# Minibinder mutations against NADH-cytochrome b5 reductase 2

The target is the FAD-binding FR-type domain of NADH-cytochrome b5 reductase 2 from *Pyricularia oryzae*.

Target sequence: KGFVSLQLDDVEVVNHNTKRLRFKLPEDDMVSGLHVASALLTKFKPEGAEKPVLRPYTPISDEDQKGYLDLIVKKYEGGPMSTHIHELVPGQKLDFKGPLPKYEWS

Starting binder: SELERRRGRVVDAASSLLKIVLMFSSDRQARRWARSGLRALDAGDFERTREIVRRIKSYLEEKGLFEEFGDPYIEDFFEDVIRELKEFAELLAQ

Nothing here has been measured in an assay; all structures and effects on binding are a model's predictions.

## R9Q

What happens when Arg9, in the binder's first helix, becomes a neutral glutamine?

Result: Predicted affinity rises sharply, and this mutant becomes the running best. Both side chains rest against target Gly78. Binder Phe24 trades target Ala39 for Gly98 and binder Ile74 reaches target Leu54, while a salt bridge to target Glu77 and a backbone hydrogen bond to target Lys97 disappear. These mixed changes do not readily explain the gain.

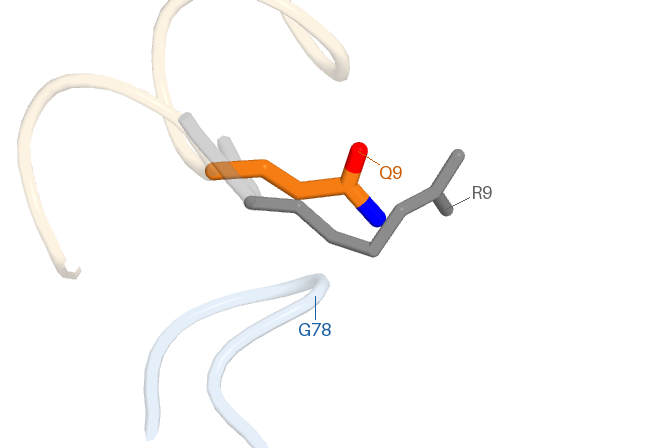
R9Q beside target Gly78, with the old side chain gray, the new one orange and target residues blue. Only one of the repeated predictions is pictured each time, with dashes for its possible hydrogen bonds; the text goes by what most predictions agree on, which may be fewer bonds.

## I20V+M23H+D76Y

How does the binder respond to a smaller Val20 and a more polar His23 in helix 1, plus Tyr76 in helix 5?

Result: It is far less likely to bind, by the model, and has no reliable placement on the target. Binder Ile20 and Met23 originally cover target Leu41, Pro56 and Ala39, while binder Asp76 meets target Lys51. Poorer hydrophobic coverage is plausible, but no mutation is isolated.

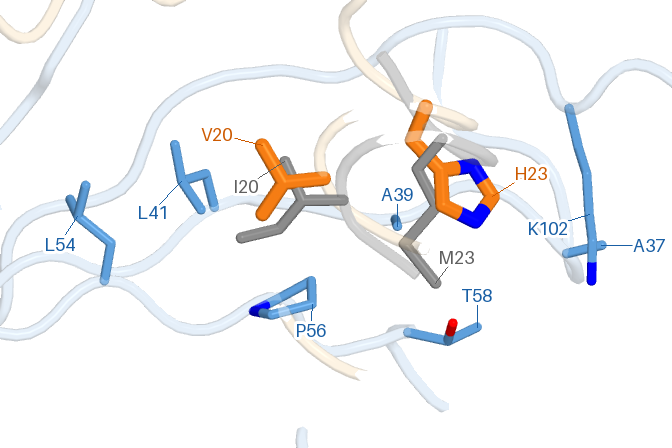
M23H and I20V with target Ala39, Leu41, Pro56 and nearby residues.

## Q9S+K19Q+I20V

What follows from shortening these three side chains along helix 1?

Result: The modelled interaction gets weaker. Binder Ser9 adds a hydrogen bond to the backbone of target Gly78, and Gln19, like the lysine, only grazes target Pro56. Binder Val20 keeps target Pro56 but loses Leu41, which may outweigh the new bond.

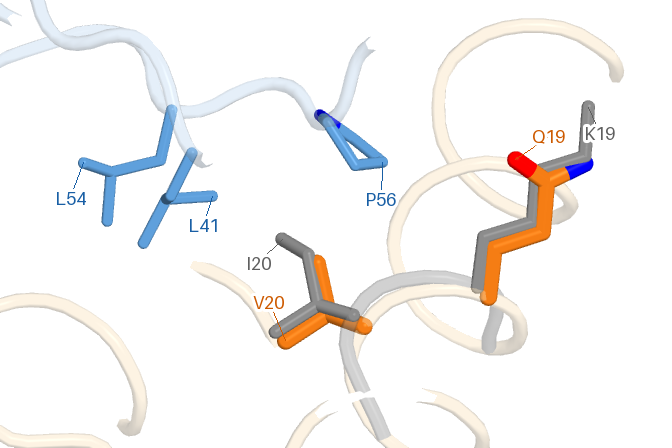
I20V and K19Q near target Leu41, Leu54 and Pro56.

## D12Y+M23Y+I74F

Suppose aromatic rings replace binder Asp12 and Met23 in helix 1 and Ile74 in helix 5. What is the effect?

Result: Predicted affinity falls steeply, and the model finds no convincing complex. Tyrosine cannot reproduce Asp12's salt bridge to target Arg55, and the other rings may crowd target Ala39 and Leu54, where the original side chains sit.

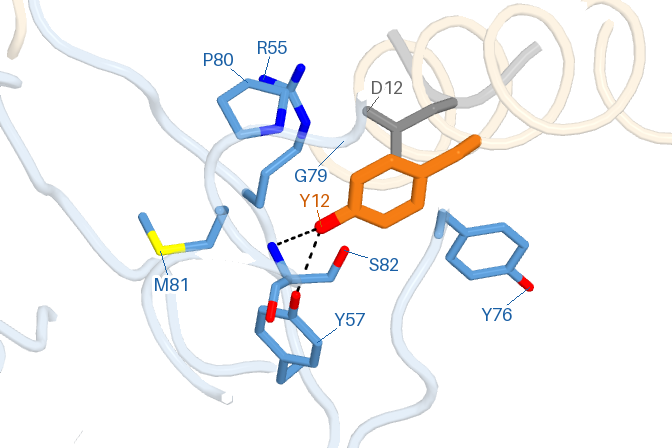
D12Y amid target residues including Arg55, Tyr57 and Pro80.

## F77W

Binder Phe77 lies in helix 5. What does a larger ring do there?

Result: Tryptophan is predicted to diminish binding greatly. It presses against target Leu54 and Arg55, which phenylalanine only brushes, but contacts with target Glu77, Gly98 and Lys51 are lost elsewhere. Its bulk may improve local packing at the expense of the wider fit.

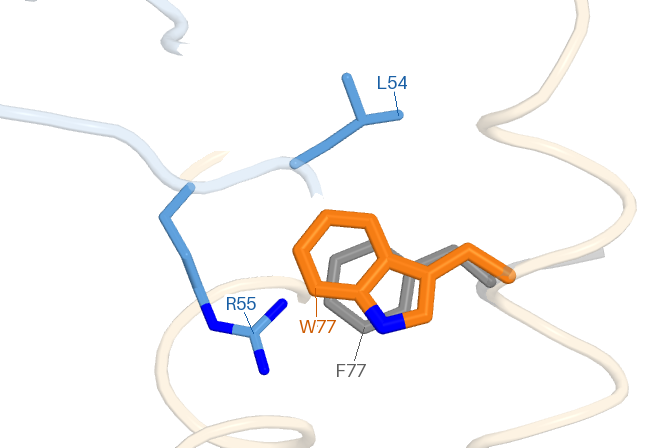
F77W next to target Leu54 and Arg55.

## A14V+F24L+Y73D

How does a mutant fare with Val14 and Leu24 in helix 1 and an acidic Asp73 in the loop before helix 5?

Result: The modelled interaction gets stronger, so all three mutations enter the running best. Binder Tyr73 lies against target Lys51 and Pro52; Asp73 keeps the proline contact and forms a salt bridge with target Lys43. Binder Leu24 makes much less contact than phenylalanine, although binder Met23 spreads onto target Leu40 and Leu41. Binder Val14, like alanine, has no lasting target contact. The new charge pair may help, but its share is unknown.

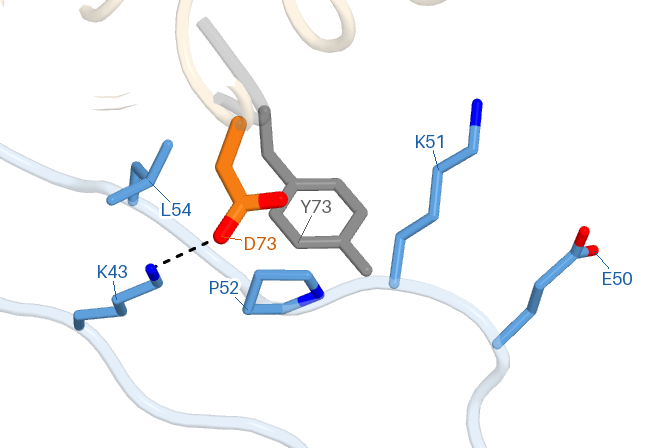
Y73D with target Lys43, Lys51, Pro52 and their neighbors.

## L24F+D71I+F77Y

What if binder Phe24 returns, loop residue Asp71 becomes isoleucine, and Phe77 gains a hydroxyl?

Result: The combination is predicted to boost binding and is carried forward as the running best. Phe24 settles against target Leu41, Lys97 and Gly98. Ile71 gives up a salt bridge to target Lys43 for packing against Leu41 and Lys97. Tyr77 keeps target Leu54, adds Lys51 and hydrogen-bonds to the backbone of Pro52. Together these gains apparently outweigh the lost interactions, which include those of binder Asp73.

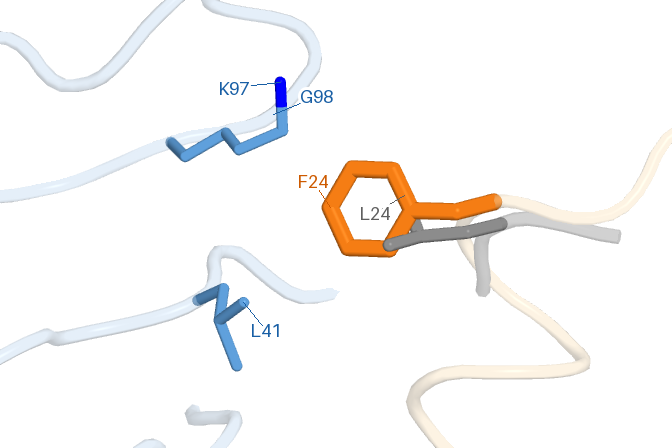
L24F beside target Leu41, Lys97 and Gly98.

## F24V

Valine is also hydrophobic. How does it compare with the binder's Phe24?

Result: Predicted affinity drops a long way. The ring's contacts with target Leu41, Lys97 and Gly98 vanish, and nothing stable replaces them. Valine is probably too short to span the gap, and branching next to the backbone suits a helix poorly.

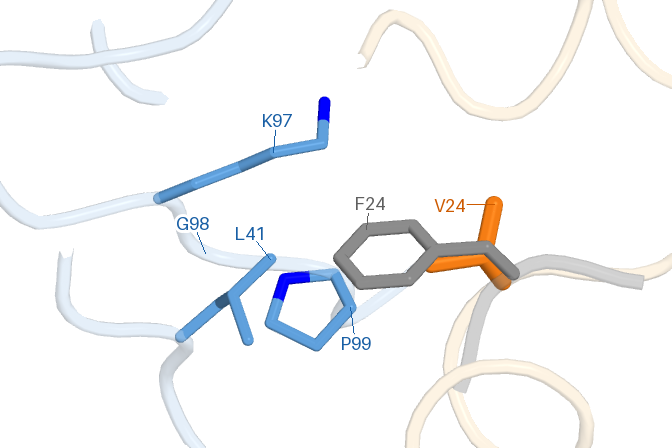
F24V with target Leu41, Lys97, Gly98 and Pro99.

## Q9Y+D12E+D80K

What comes of enlarging binder Gln9 and Asp12 while reversing the charge of Asp80 in helix 5?

Result: The modelled interaction gets much weaker. Tyr9 moves from target Gly78 to Pro80, and Glu12 preserves the salt bridge to target Arg55. Binder Lys80 loses the bridge to target Lys51, which pairs with binder Asp73 and Asp76 instead. Putting a positive charge near that lysine is a reasonable suspect, though the other mutations may contribute.

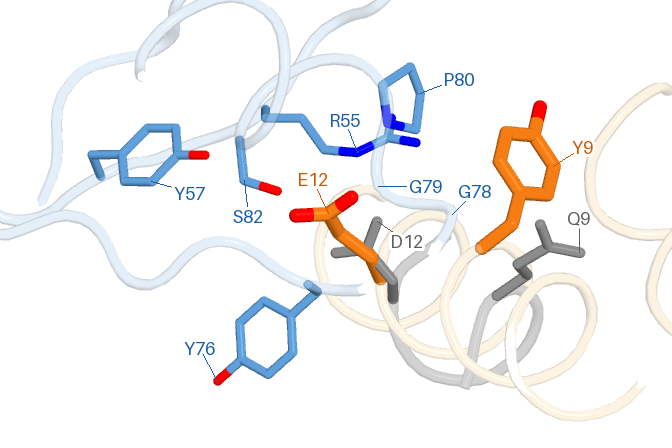
D12E and Q9Y near target residues including Arg55, Gly78 and Pro80.

## R5Y+Y77D+D80W

This mutant has tyrosine at position 5 of helix 1, an acid at 77 and an aromatic ring at 80. How does it do?

Result: By the model, it is much less likely to bind. Binder Asp77 takes over the salt bridge to target Lys51, against which Trp80 merely packs, but gives up target Leu54 and the hydrogen bond to Pro52. Binder Tyr5 touches target Gly78 as well as Glu77, seemingly too little to compensate.

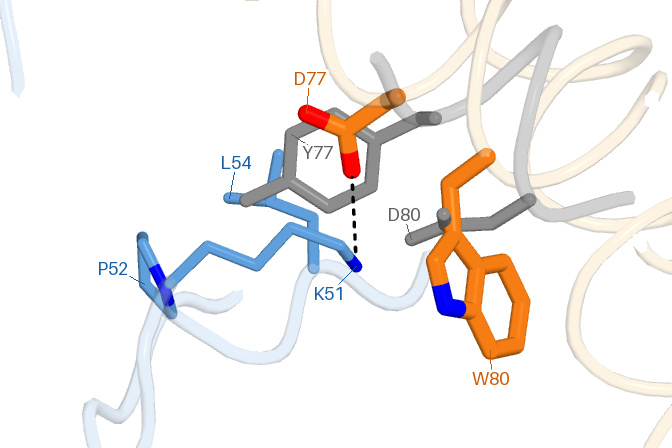
Y77D and D80W beside target Lys51, Pro52 and Leu54.

## S16L+G70D+Y77S

What happens with a larger Leu16 in the binder's helix 1, Asp70 in its loop and a small Ser77?

Result: These mutations are predicted to diminish binding severely, leaving no dependable bound arrangement. Leucine may not fit where binder Ser16 meets target Pro56, and Ser77 lacks the ring that covers target Leu54. Replacing glycine could also strain the loop near target Lys97. All three explanations are conjecture.

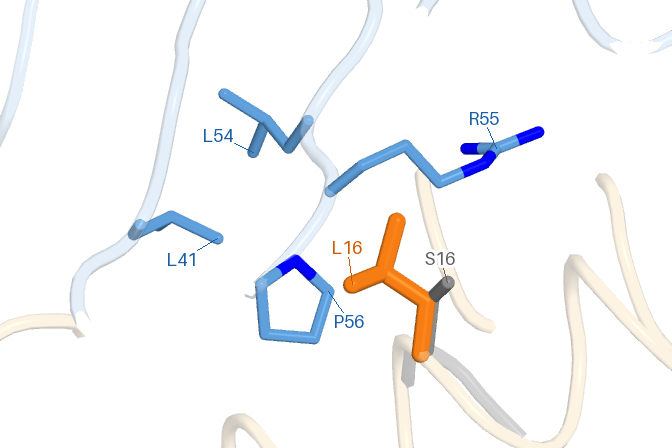
S16L, laid onto the running best's pose, with target Leu41, Leu54, Arg55 and Pro56.

## F69Q

Does it matter if Phe69, in binder helix 4, becomes glutamine?

Result: Predicted affinity falls. Either residue only skims target Lys97, so the contacts do not explain the loss. The ring may help support the binder's own fold.

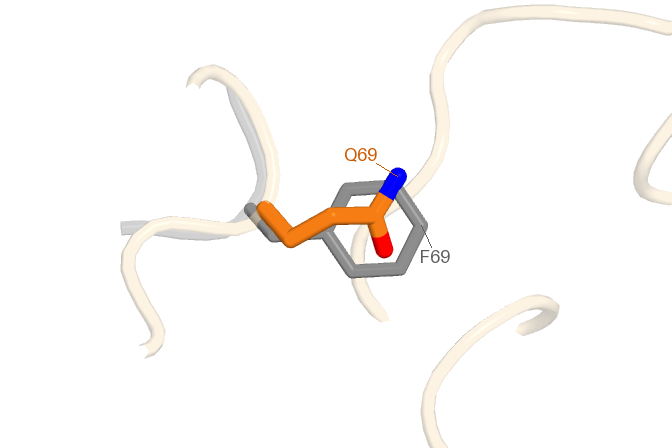
F69Q, with no target residue close enough to be drawn.

## Y77W

How does tryptophan perform at binder position 77 when it replaces tyrosine?

Result: The modelled interaction weakens greatly. Trp77 retains target Leu54 but loses Lys51 and the hydrogen bond to Pro52. Binder helix 1 also sheds contacts with target Pro56, Leu40 and Gly98. As with F77W, the larger ring seems to disturb packing well beyond its own site.

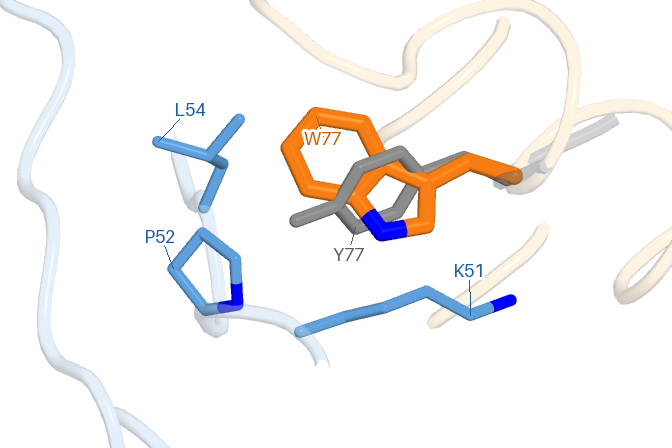
Y77W with target Lys51, Pro52 and Leu54.

## F24I+G70H+Y77W

What changes if binder Trp77 comes with Ile24 in helix 1 and His70 in the loop?

Result: Predicted affinity falls far below that of the running best. The binder shifts, and Ile24 touches target Leu100 instead of Leu41, Lys97 and Gly98. His70 makes a backbone hydrogen bond to target Lys97, while Trp77 again loses the one to target Pro52. Because Y77W is so costly alone, the effects of its companions are unclear.

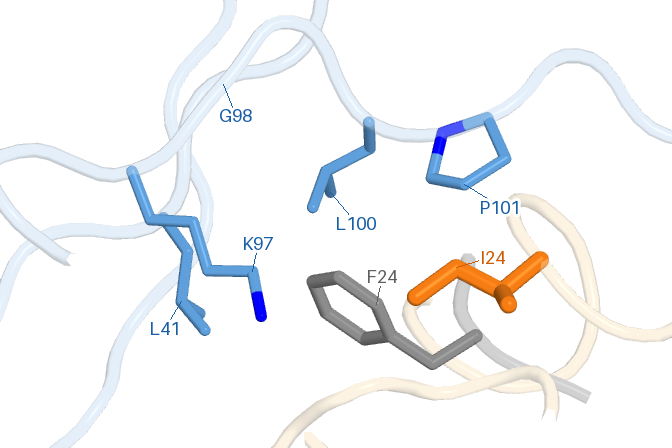
F24I among target Leu41, Lys97, Gly98, Leu100 and Pro101.

## F24E

What is the effect of a charged glutamate in place of binder Phe24?

Result: Predicted affinity is about unchanged, and the running best keeps phenylalanine. Glu24 exchanges the ring's packing for a salt bridge with target Lys97. Binder Phe69 gains a backbone hydrogen bond to that lysine, and binder Ile71 reaches target Leu54. Lysine offers both a hydrocarbon stem and a charged tip, which may be why a ring or an acid serves here while valine does not.

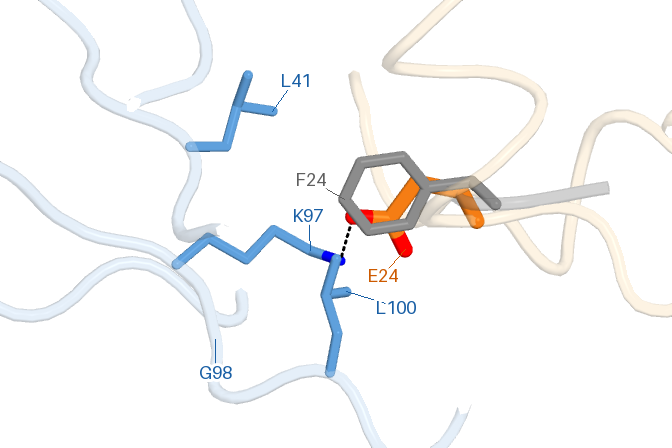
F24E near target Leu41, Lys97, Gly98 and Leu100.

## R5P+M23D+Y77S

How does the binder take Pro5 and Asp23 in helix 1, together with Ser77?

Result: The model rates it far less likely to bind and cannot place it with confidence. Proline may distort the helix where Arg5 meets target Glu77. Aspartate brings charge to the nonpolar patch of target Ala39, Leu40, Leu41 and Pro56, and serine removes the ring beside target Leu54. Any of these could contribute.

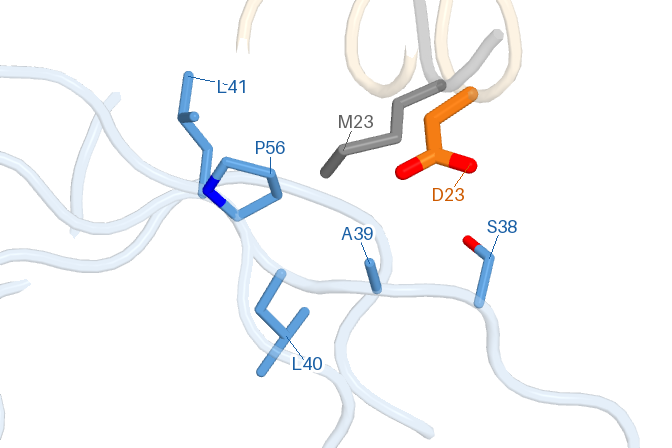
M23D, superimposed on the running best's pose, with target Ser38, Ala39, Leu40, Leu41 and Pro56.

## A13E+I71W+D76W

Consider glutamate at position 13 of binder helix 1, with tryptophans at loop position 71 and helix 5 position 76. What follows?

Result: A large fall in affinity is predicted, with no well-defined complex. In the running best, Ala13 is just within reach of target Arg55, Ile71 fits against target Leu41 and Lys97, and Asp76 meets target Lys51. The larger replacements may need more room than these sites offer.

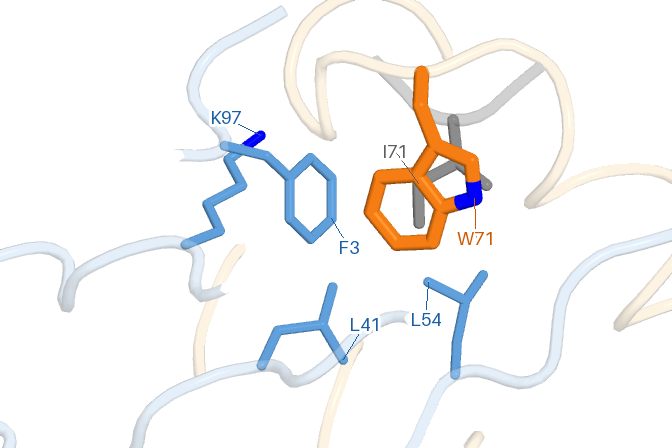
I71W with target Phe3, Leu41, Leu54 and Lys97.

## R6E+A13D+Y77F

What if binder helix 1 gains acids at positions 6 and 13 while Tyr77 loses its hydroxyl?

Result: This set is predicted to diminish binding. Asp13 forms a salt bridge with target Arg55, and position 6 still has no steady partner. Phe77 keeps target Leu54 but loses Lys51 and the bond to Pro52, and binder Ser16 leaves target Pro56. This fits a useful role for the hydroxyl without isolating it.

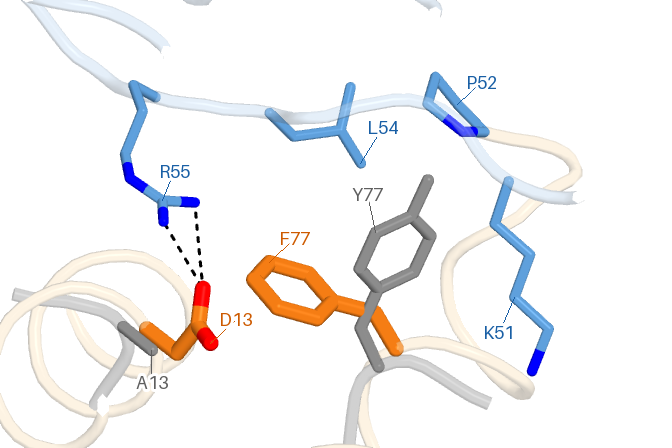
Y77F and A13D with target Lys51, Pro52, Leu54 and Arg55.

## M23H

On its own, what does histidine do in place of Met23 in binder helix 1?

Result: The modelled interaction gets weaker. Methionine spreads across target Ala39, Leu40, Leu41 and Pro56, whereas histidine retains only Ala39. Binder Ser16 gains a hydrogen bond to target Arg55 and binder Ile71 touches target Leu54, but a flexible, nonpolar chain appears to suit this patch better than a rigid, polar ring.

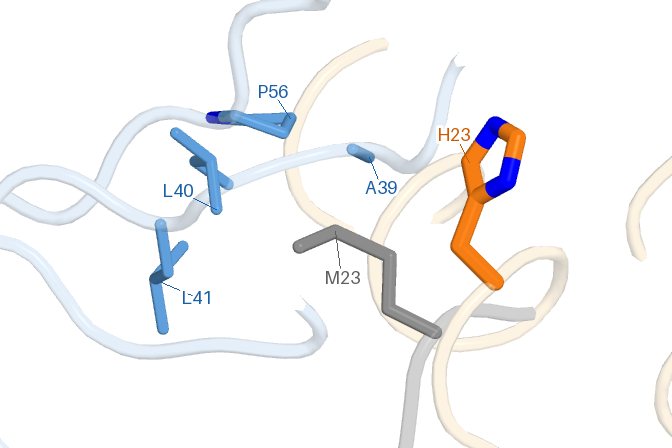
M23H beside target Ala39, Leu40, Leu41 and Pro56.

## R9Q+A14V+D71I+Y73D+F77Y

The best design overall carries these five mutations, with Phe24 restored. Its predicted affinity is far above that of the starting binder, and the model is confident of its interface.

Final binder: SELERRRGQVVDAVSSLLKIVLMFSSDRQARRWARSGLRALDAGDFERTREIVRRIKSYLEEKGLFEEFGIPDIEDYFEDVIRELKEFAELLAQ

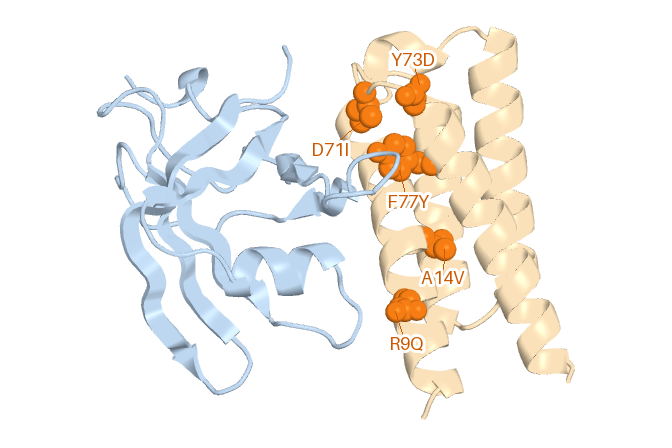
The final complex, with the target pale blue, the binder pale orange and side chains that differ from the start as orange spheres.

## What this target wants from a binder

The predictions favor nonpolar coverage around target Leu41, supplied by binder Ile20, Met23, Phe24 and Ile71. Methionine does better than histidine at 23. Position 24 appears to need enough reach to engage target Lys97, with phenylalanine and glutamate doing about equally well.

Earlier in helix 1, they strongly favor binder Gln9 over arginine beside target Gly78. The best design also keeps an acidic Asp12 at target Arg55 and a small Ser16 at target Pro56. In helix 5, binder Tyr77 combines packing on target Leu54 with a hydrogen bond to the Pro52 backbone, and binder Asp76 and Asp80 complement target Lys51. The preferences at binder positions 12, 16, 20, 71, 76 and 80 are less certain, since these change only in combinations.

The predictions argue most clearly against tryptophan at binder position 77 and valine at 24, and also against replacing Phe69 with glutamine despite its marginal contact. More tentatively, they disfavor removing the ring at 77, placing an acid at 23 or a lysine at 80, and adding several bulky rings to the interface at once.